# Redesigning a minibinder for a TTF-type domain-containing protein from Mesangiospermae

Target sequence: MVDILLQKGPKRDKSIRHGPRDKISRRFSATAYSRVLPNGETCDREWLVYSKDLDKIFCFCCKLLRKGLVRGSLANEGFSDWIHLSGRLQQHETSREHVTNMSTWYDLRTRLKNNQTIDKVAQ

Starting minibinder: PSPEEVRRLVREGLEASHIIFMGGPAPEEEMIRKFRENLFVYAALLRVFLERNGVSDEVIEEVIRELQ

Backbone model:
Amino acid sequence: MVDILLQKGPKRDKSIRHGPRDKISRRFSATAYSRVLPNGETCDREWLVYSKDLDKIFCFCCKLLRKGLVRGSLANEGFSDWIHLSGRLQQHETSREHVTNMSTWYDLRTRLKNNQTIDKVAQ
Amino acid sequence: PSPEEVRRLVREGLEASHIIFMGGPAPEEEMIRKFRENLFVYAALLRVFLERNGVSDEVIEEVIRELQ
């Protein structure tokens, strides 16, 4: 369990394809996990996590590693304004806070992997 | 930060971790139990969070000890 969290980040429940519909019949869709690049290729939004219990998405890096008060629901109470999802994701991905928190996560992950290797040898 | 503010930050960190890794918030006792079950990762994340929010290393280590 710990090794998977260190290597890939939060585990996603792949069985959840859609969340419940809101008042205007919009919802979370697992297609949100993929970003289409300008060249037509897709890449995973590694930072994106859907909470079934809350019916909201979060940026796990910004939620877990934020410094002080940070603007935006992705780092705080969670985002569920599904009609504006695409624009919000694009805005968040380029934000300085998000880029910084992703960098901090990668650094932390590397340090934790090193410590876990020591623990395995310690027997 | 005051002792009350530290307690608030700890609760925030535990809740954020539980939302992200377990799918939503939970009663404090359950969050502490999950923290203990995943101590290596959760403690590391909580340390970074507290440090970034101005909590001294001495207080951080005391908090981690008390949660174990």

Every structure and binding outcome here was computed, not measured.

## I19L, L45I and R52Y

In the binder's first helix, Ile19 lay against target Leu54 and Phe58. In its third, Leu45 touched target Trp105 and Leu108, while Arg52 hydrogen-bonded to Asn101, Thr104 and the Leu65 backbone. Following these changes, predicted binding was much weaker. No reliable complex emerged, leaving the cause open, though tyrosine could hardly reproduce arginine's several hydrogen bonds.

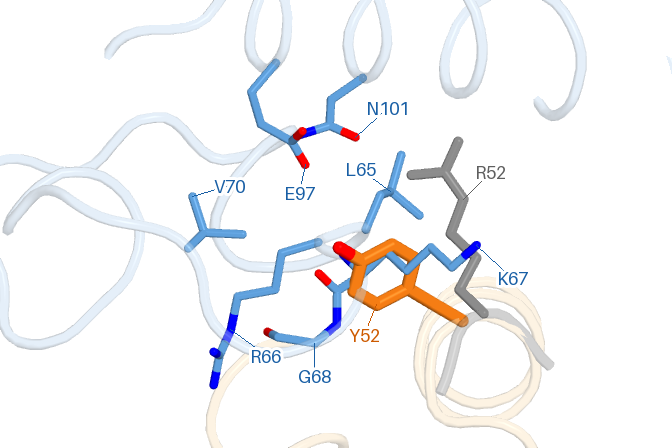
R52Y overlaid on the earlier pose near Leu65 and Asn101, with the old side chain gray, the new orange and target residues blue. In every panel, a dashed line is a polar contact in that particular model; the description keeps to bonds found in a majority of the models.

## F21Y

Binder Phe21, in helix 1, nestled against target Leu5, Pro10 and Leu64. Upon F21Y, the complex was predicted to form less readily. Tyr21 kept only Pro10, suggesting that this greasy patch had little use for a hydroxyl.

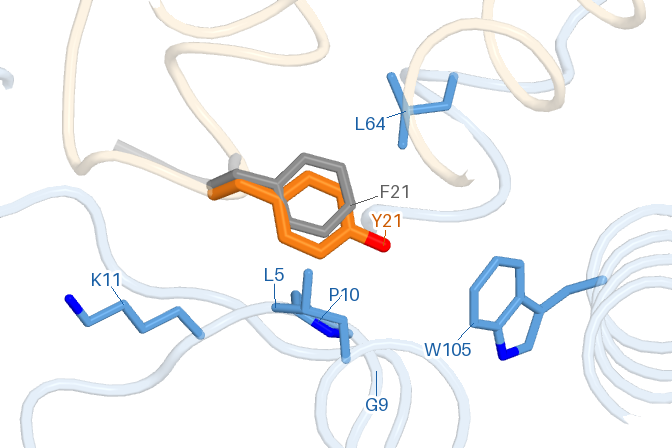
F21Y beside target Leu5, Pro10 and Leu64.

## E12W and R52H

Binder Glu12, in helix 1, formed a salt bridge with target Arg66, while Arg52 supplied its hydrogen bonds nearby. This variant was dropped, with weaker predicted binding. Trp12 merely leaned on Arg66, and His52 touched target Leu65 and Lys67 without hydrogen bonding. Either polar loss could have been responsible.

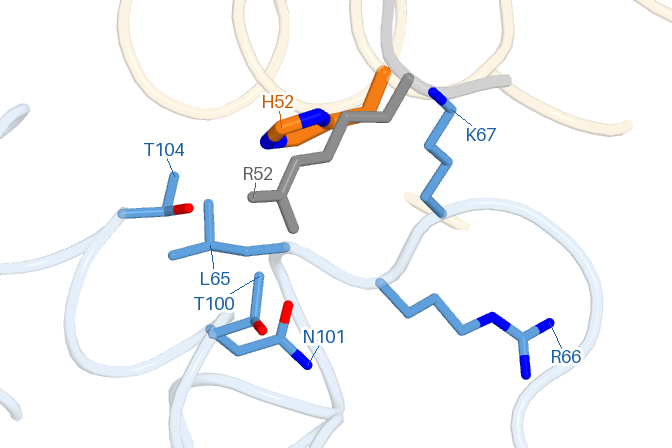
R52H near target Leu65, Lys67, Asn101 and Thr104.

## F21W

The binder's Phe21, between target Leu5, Pro10 and Leu64, became tryptophan. There was reason to expect far weaker binding. The model found no convincing pose. Together with tyrosine's result, this suggested a pocket with little room beyond a phenyl ring.

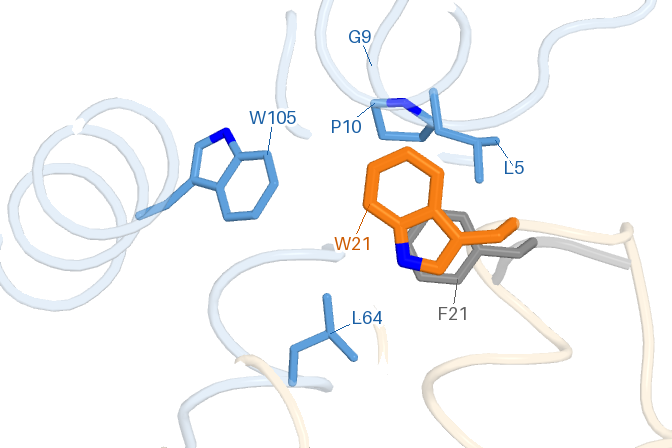
F21W among target Leu5, Pro10, Leu64 and Trp105.

## S17T and R52H

Binder Ser17, in helix 1, only grazed target Leu64, whereas Arg52 bonded to three target residues. The prediction placed this variant far below the parent sequence. Thr17 still grazed Leu64, and His52 retained only Leu65. A new salt bridge from binder Glu15 to target Lys63 apparently could not compensate, although the two changes' effects were inseparable.

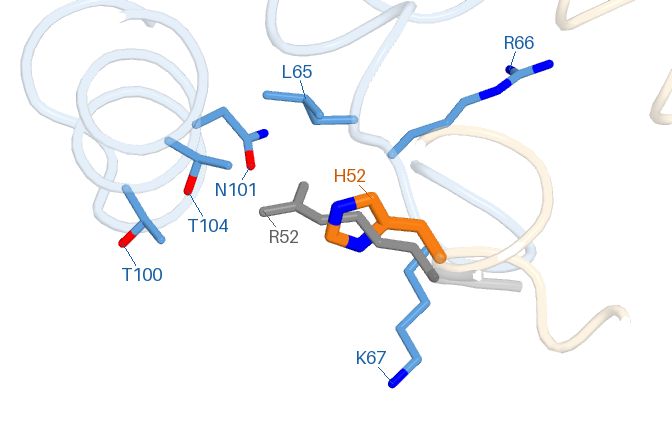
R52H beside target Leu65, Asn101 and Thr104.

## M22L, F40R and E51R

Binder Phe40, in helix 3, rested on target Val2, Leu112, Asn115 and Gln116. Met22 and Glu51 had no lasting target contacts. Predicted binding went up, and this variant became the parent sequence.

Arg40 formed a salt bridge with target Asp3 and hydrogen-bonded to Asn115 and the Leu112 backbone, while still lying against Leu112. Its long stem and charged tip plausibly suited this mixed surface. However, Arg51 also reached target Ala122 and Leu22 brushed Lys11, so no single change could claim the gain.

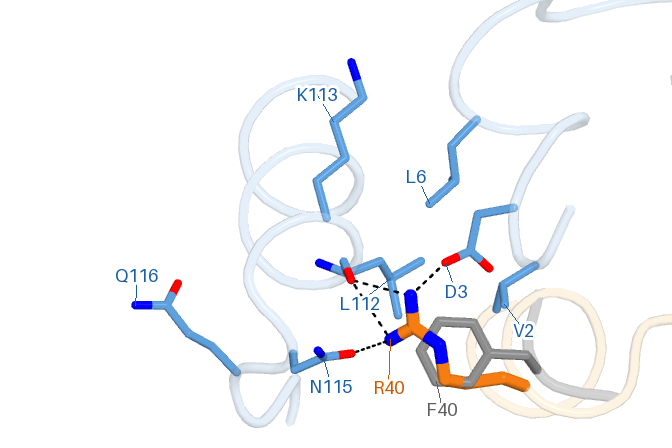
F40R near target Asp3, Leu112 and Asn115.

## R40E and N53Q

Binder Arg40 paired with target Asp3, and Asn53, in helix 3, hydrogen-bonded to the target's Gly68 backbone. Following both changes, the binder was expected to bind much more weakly. No dependable pose remained. Glutamate may have repelled Asp3, and the longer glutamine may have overshot its partner.

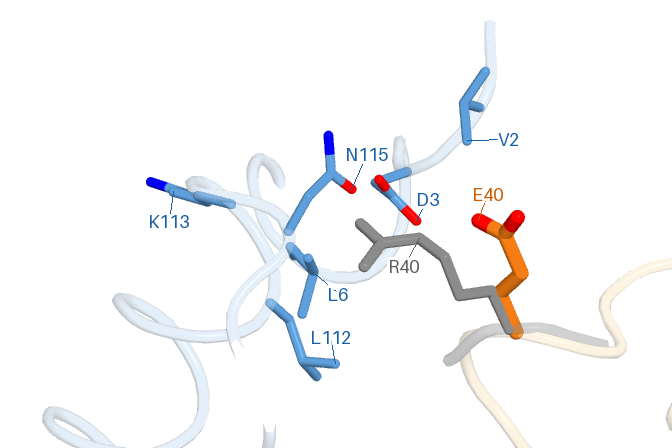
R40E overlaid on the earlier pose near target Asp3 and Leu112.

## N53G

Binder Asn53, which held the target loop at Gly68, was now changed alone. Upon N53G, the complex was predicted to form far less readily, and it could not be modeled with confidence. Glycine removed the side-chain amide and may also have loosened the helix.

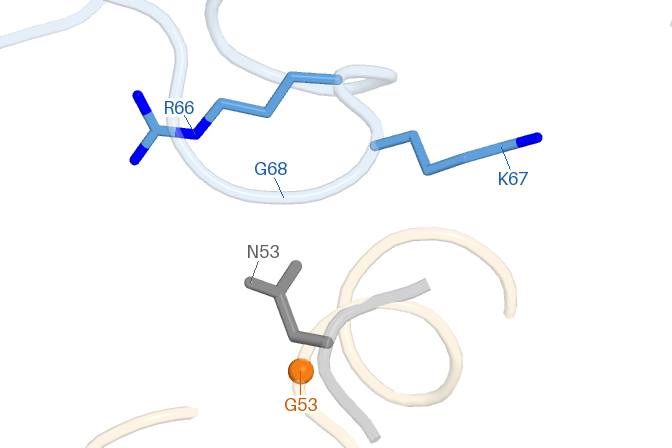
N53G beside target Arg66, Lys67 and Gly68.

## L22W and R52W

Binder Leu22 skimmed target Lys11, while Arg52 touched Lys67 and bonded to the Leu65 backbone. This variant was set aside, with much poorer predicted binding. Trp22 still only skimmed Lys11. Trp52 lay against target Arg66, Lys67 and Ala122 without that hydrogen bond, and binder Asn53 lost its bond to Gly68. The bulky ring may have disturbed both anchors.

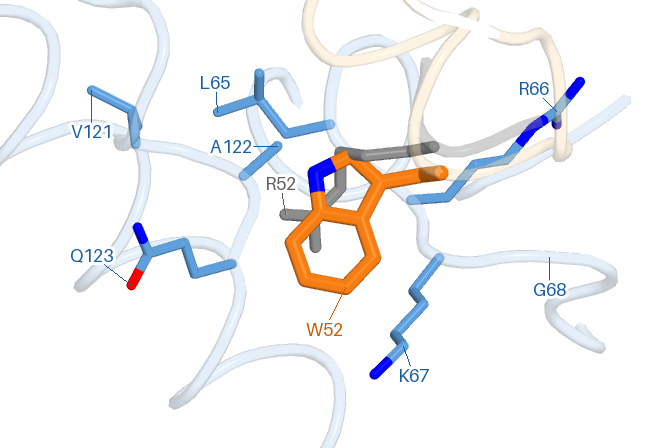
L22W's companion change, R52W, near target Leu65, Arg66, Lys67 and Ala122.

## A16L and P25V

Binder Ala16, in helix 1, sat against target Lys63 and Leu64, and Pro25, in the following loop, touched Leu54. There was reason to expect a steep fall in binding. No trustworthy pose was found. Leucine may have crowded a close approach, or losing proline may have slackened the loop.

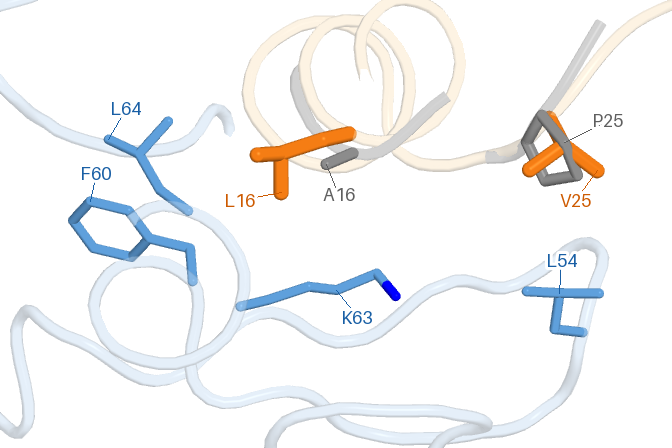
A16L and P25V near target Leu54, Lys63 and Leu64.

## E12K, P25Y and F49R

Binder Glu12 and helix 3's Phe49 both contacted target Arg66, while Pro25 touched Leu54. The prediction put this variant far beneath the parent sequence. It had no credible pose to inspect, but two new positive charges beside Arg66 could have caused repulsion.

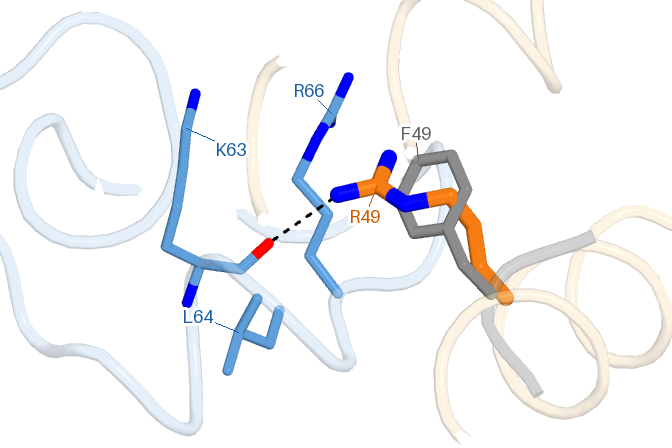
F49R beside target Lys63, Leu64 and Arg66.

## E28L and E29S

Binder Glu28 and Glu29, in helix 2, made no sustained contact with the target. Predicted binding rose, and both changes were carried forward. Neither new residue held a contact either, so the interface did not explain the gain. An effect on the binder's fold or overall charge was possible.

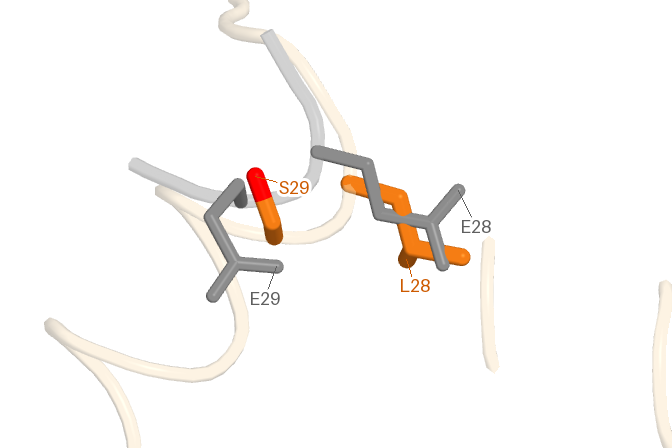
E28L and E29S, with no target residue close enough to draw.

## Y42S and A44R

In the binder's third helix, Tyr42 lay on target Leu5, and Ala44 faced Leu108 and Leu112. Following these changes, predicted binding was far weaker, with no settled pose. Serine gave up an aromatic surface, while arginine brought bulk and charge toward two leucines. Either could have hurt.

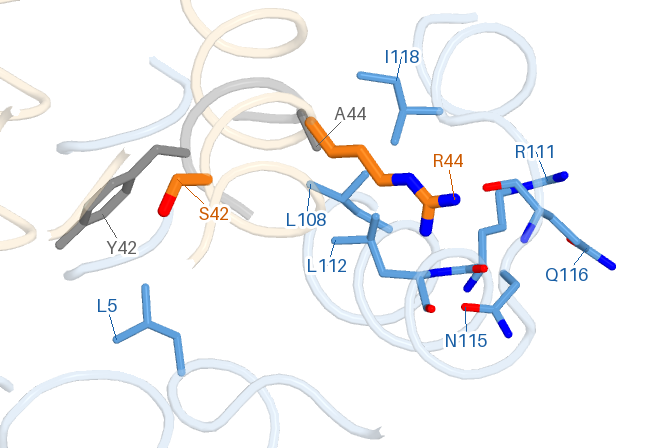
A44R and Y42S overlaid on the earlier pose near target Leu5, Leu108 and Leu112.

## R40A

Binder Arg40 linked target Asp3 with the Leu112 backbone. Upon R40A, the complex was predicted to form less readily. Ala40 hardly reached Leu112, and neighboring Val41 lost contact with Asp3. This isolated change supported a real contribution from arginine in the model.

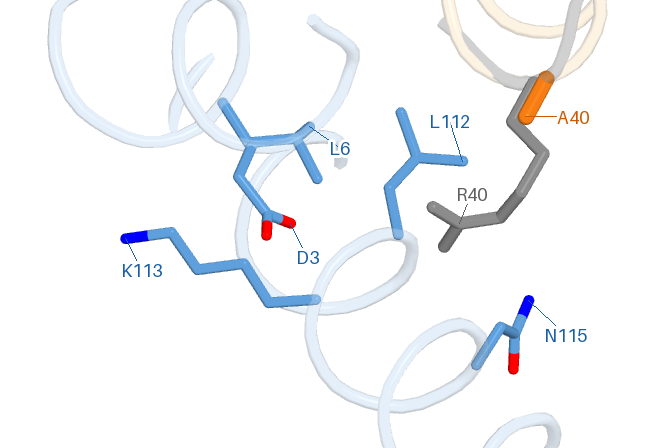
R40A near target Asp3 and Leu112.

## Y42F

Binder Tyr42, resting on target Leu5, lost only its hydroxyl. This variant was a keeper, with stronger predicted binding, and became the parent sequence. Phe42 still touched Leu5, so no new partner explained the gain. A fully nonpolar ring may simply have suited leucine better.

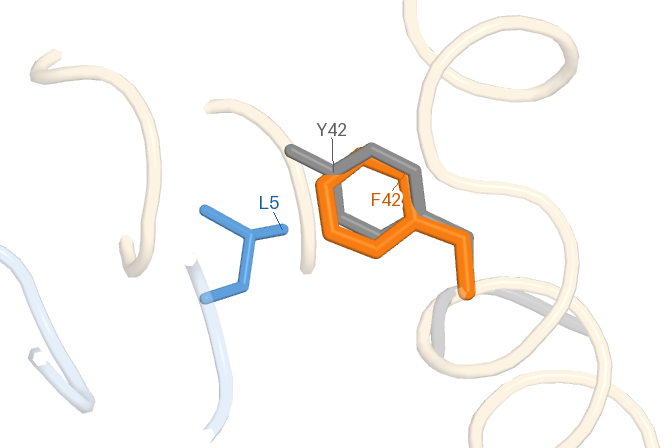
Y42F beside target Leu5.

## E12Q, A16V and R40H

Binder Glu12 paired with target Arg66, Ala16 touched Lys63 and Leu64, and Arg40 now bridged both Asp3 and Asp119. There was reason to expect much weaker binding. The pose shifted: Gln12 offered Arg66 only a hydrogen bond, Val16 kept only Leu64, and His40 had no stable contact. Lost salt bridges and crowding at position 16 may each have contributed.

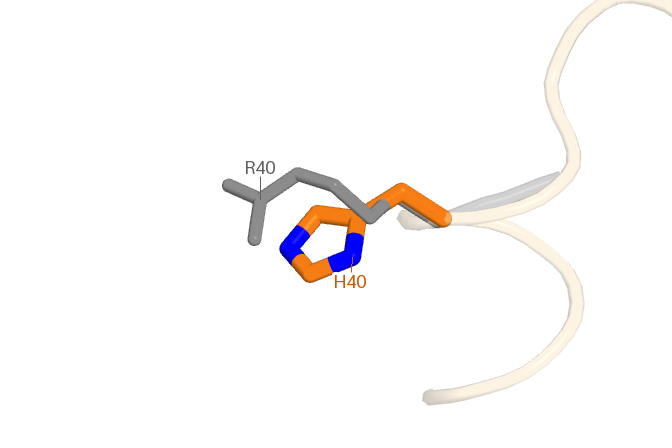
R40H with the old binder overlaid on the new pose, and no target residue close enough to draw.

## The final design

The best design carried M22L, E28L, E29S, F40R, Y42F and E51R. It had a confidently modeled interface and was predicted to bind far better than the start.

Final sequence: PSPEEVRRLVREGLEASHIIFLGGPAPLSEMIRKFRENLRVFAALLRVFLRRNGVSDEVIEEVIRELQ

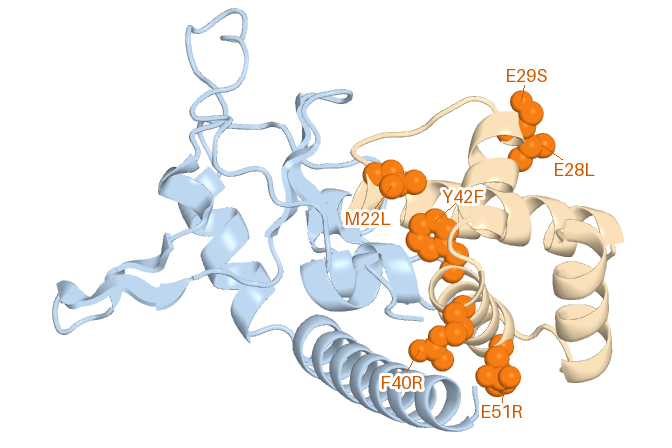
The final complex, with the target pale blue, the binder pale orange and changed side chains as orange spheres.

## What this target wants

The predictions favored a hydrophobic center with polar anchors around it. Binder Ile19, Ile20, Phe21, Phe42, Leu45 and Val48 covered the target's nonpolar surface, including Leu5, Phe58, Leu64, Leu65 and Trp105. Phenylalanine beat tyrosine at both 21 and 42, and tryptophan at 21.

Among the anchors, single changes supported Arg40, facing target Asp3, and Asn53, facing the Gly68 backbone. The predictions also favored keeping Glu12 opposite target Arg66, Arg52 at the Leu65 backbone, small alanines at 16 and 44, and Pro25 in the loop, though these were only changed in combination.

On the same tentative evidence, they argued against aromatic replacements for binder Arg52, positive charge beside target Arg66 and negative charge beside target Asp3.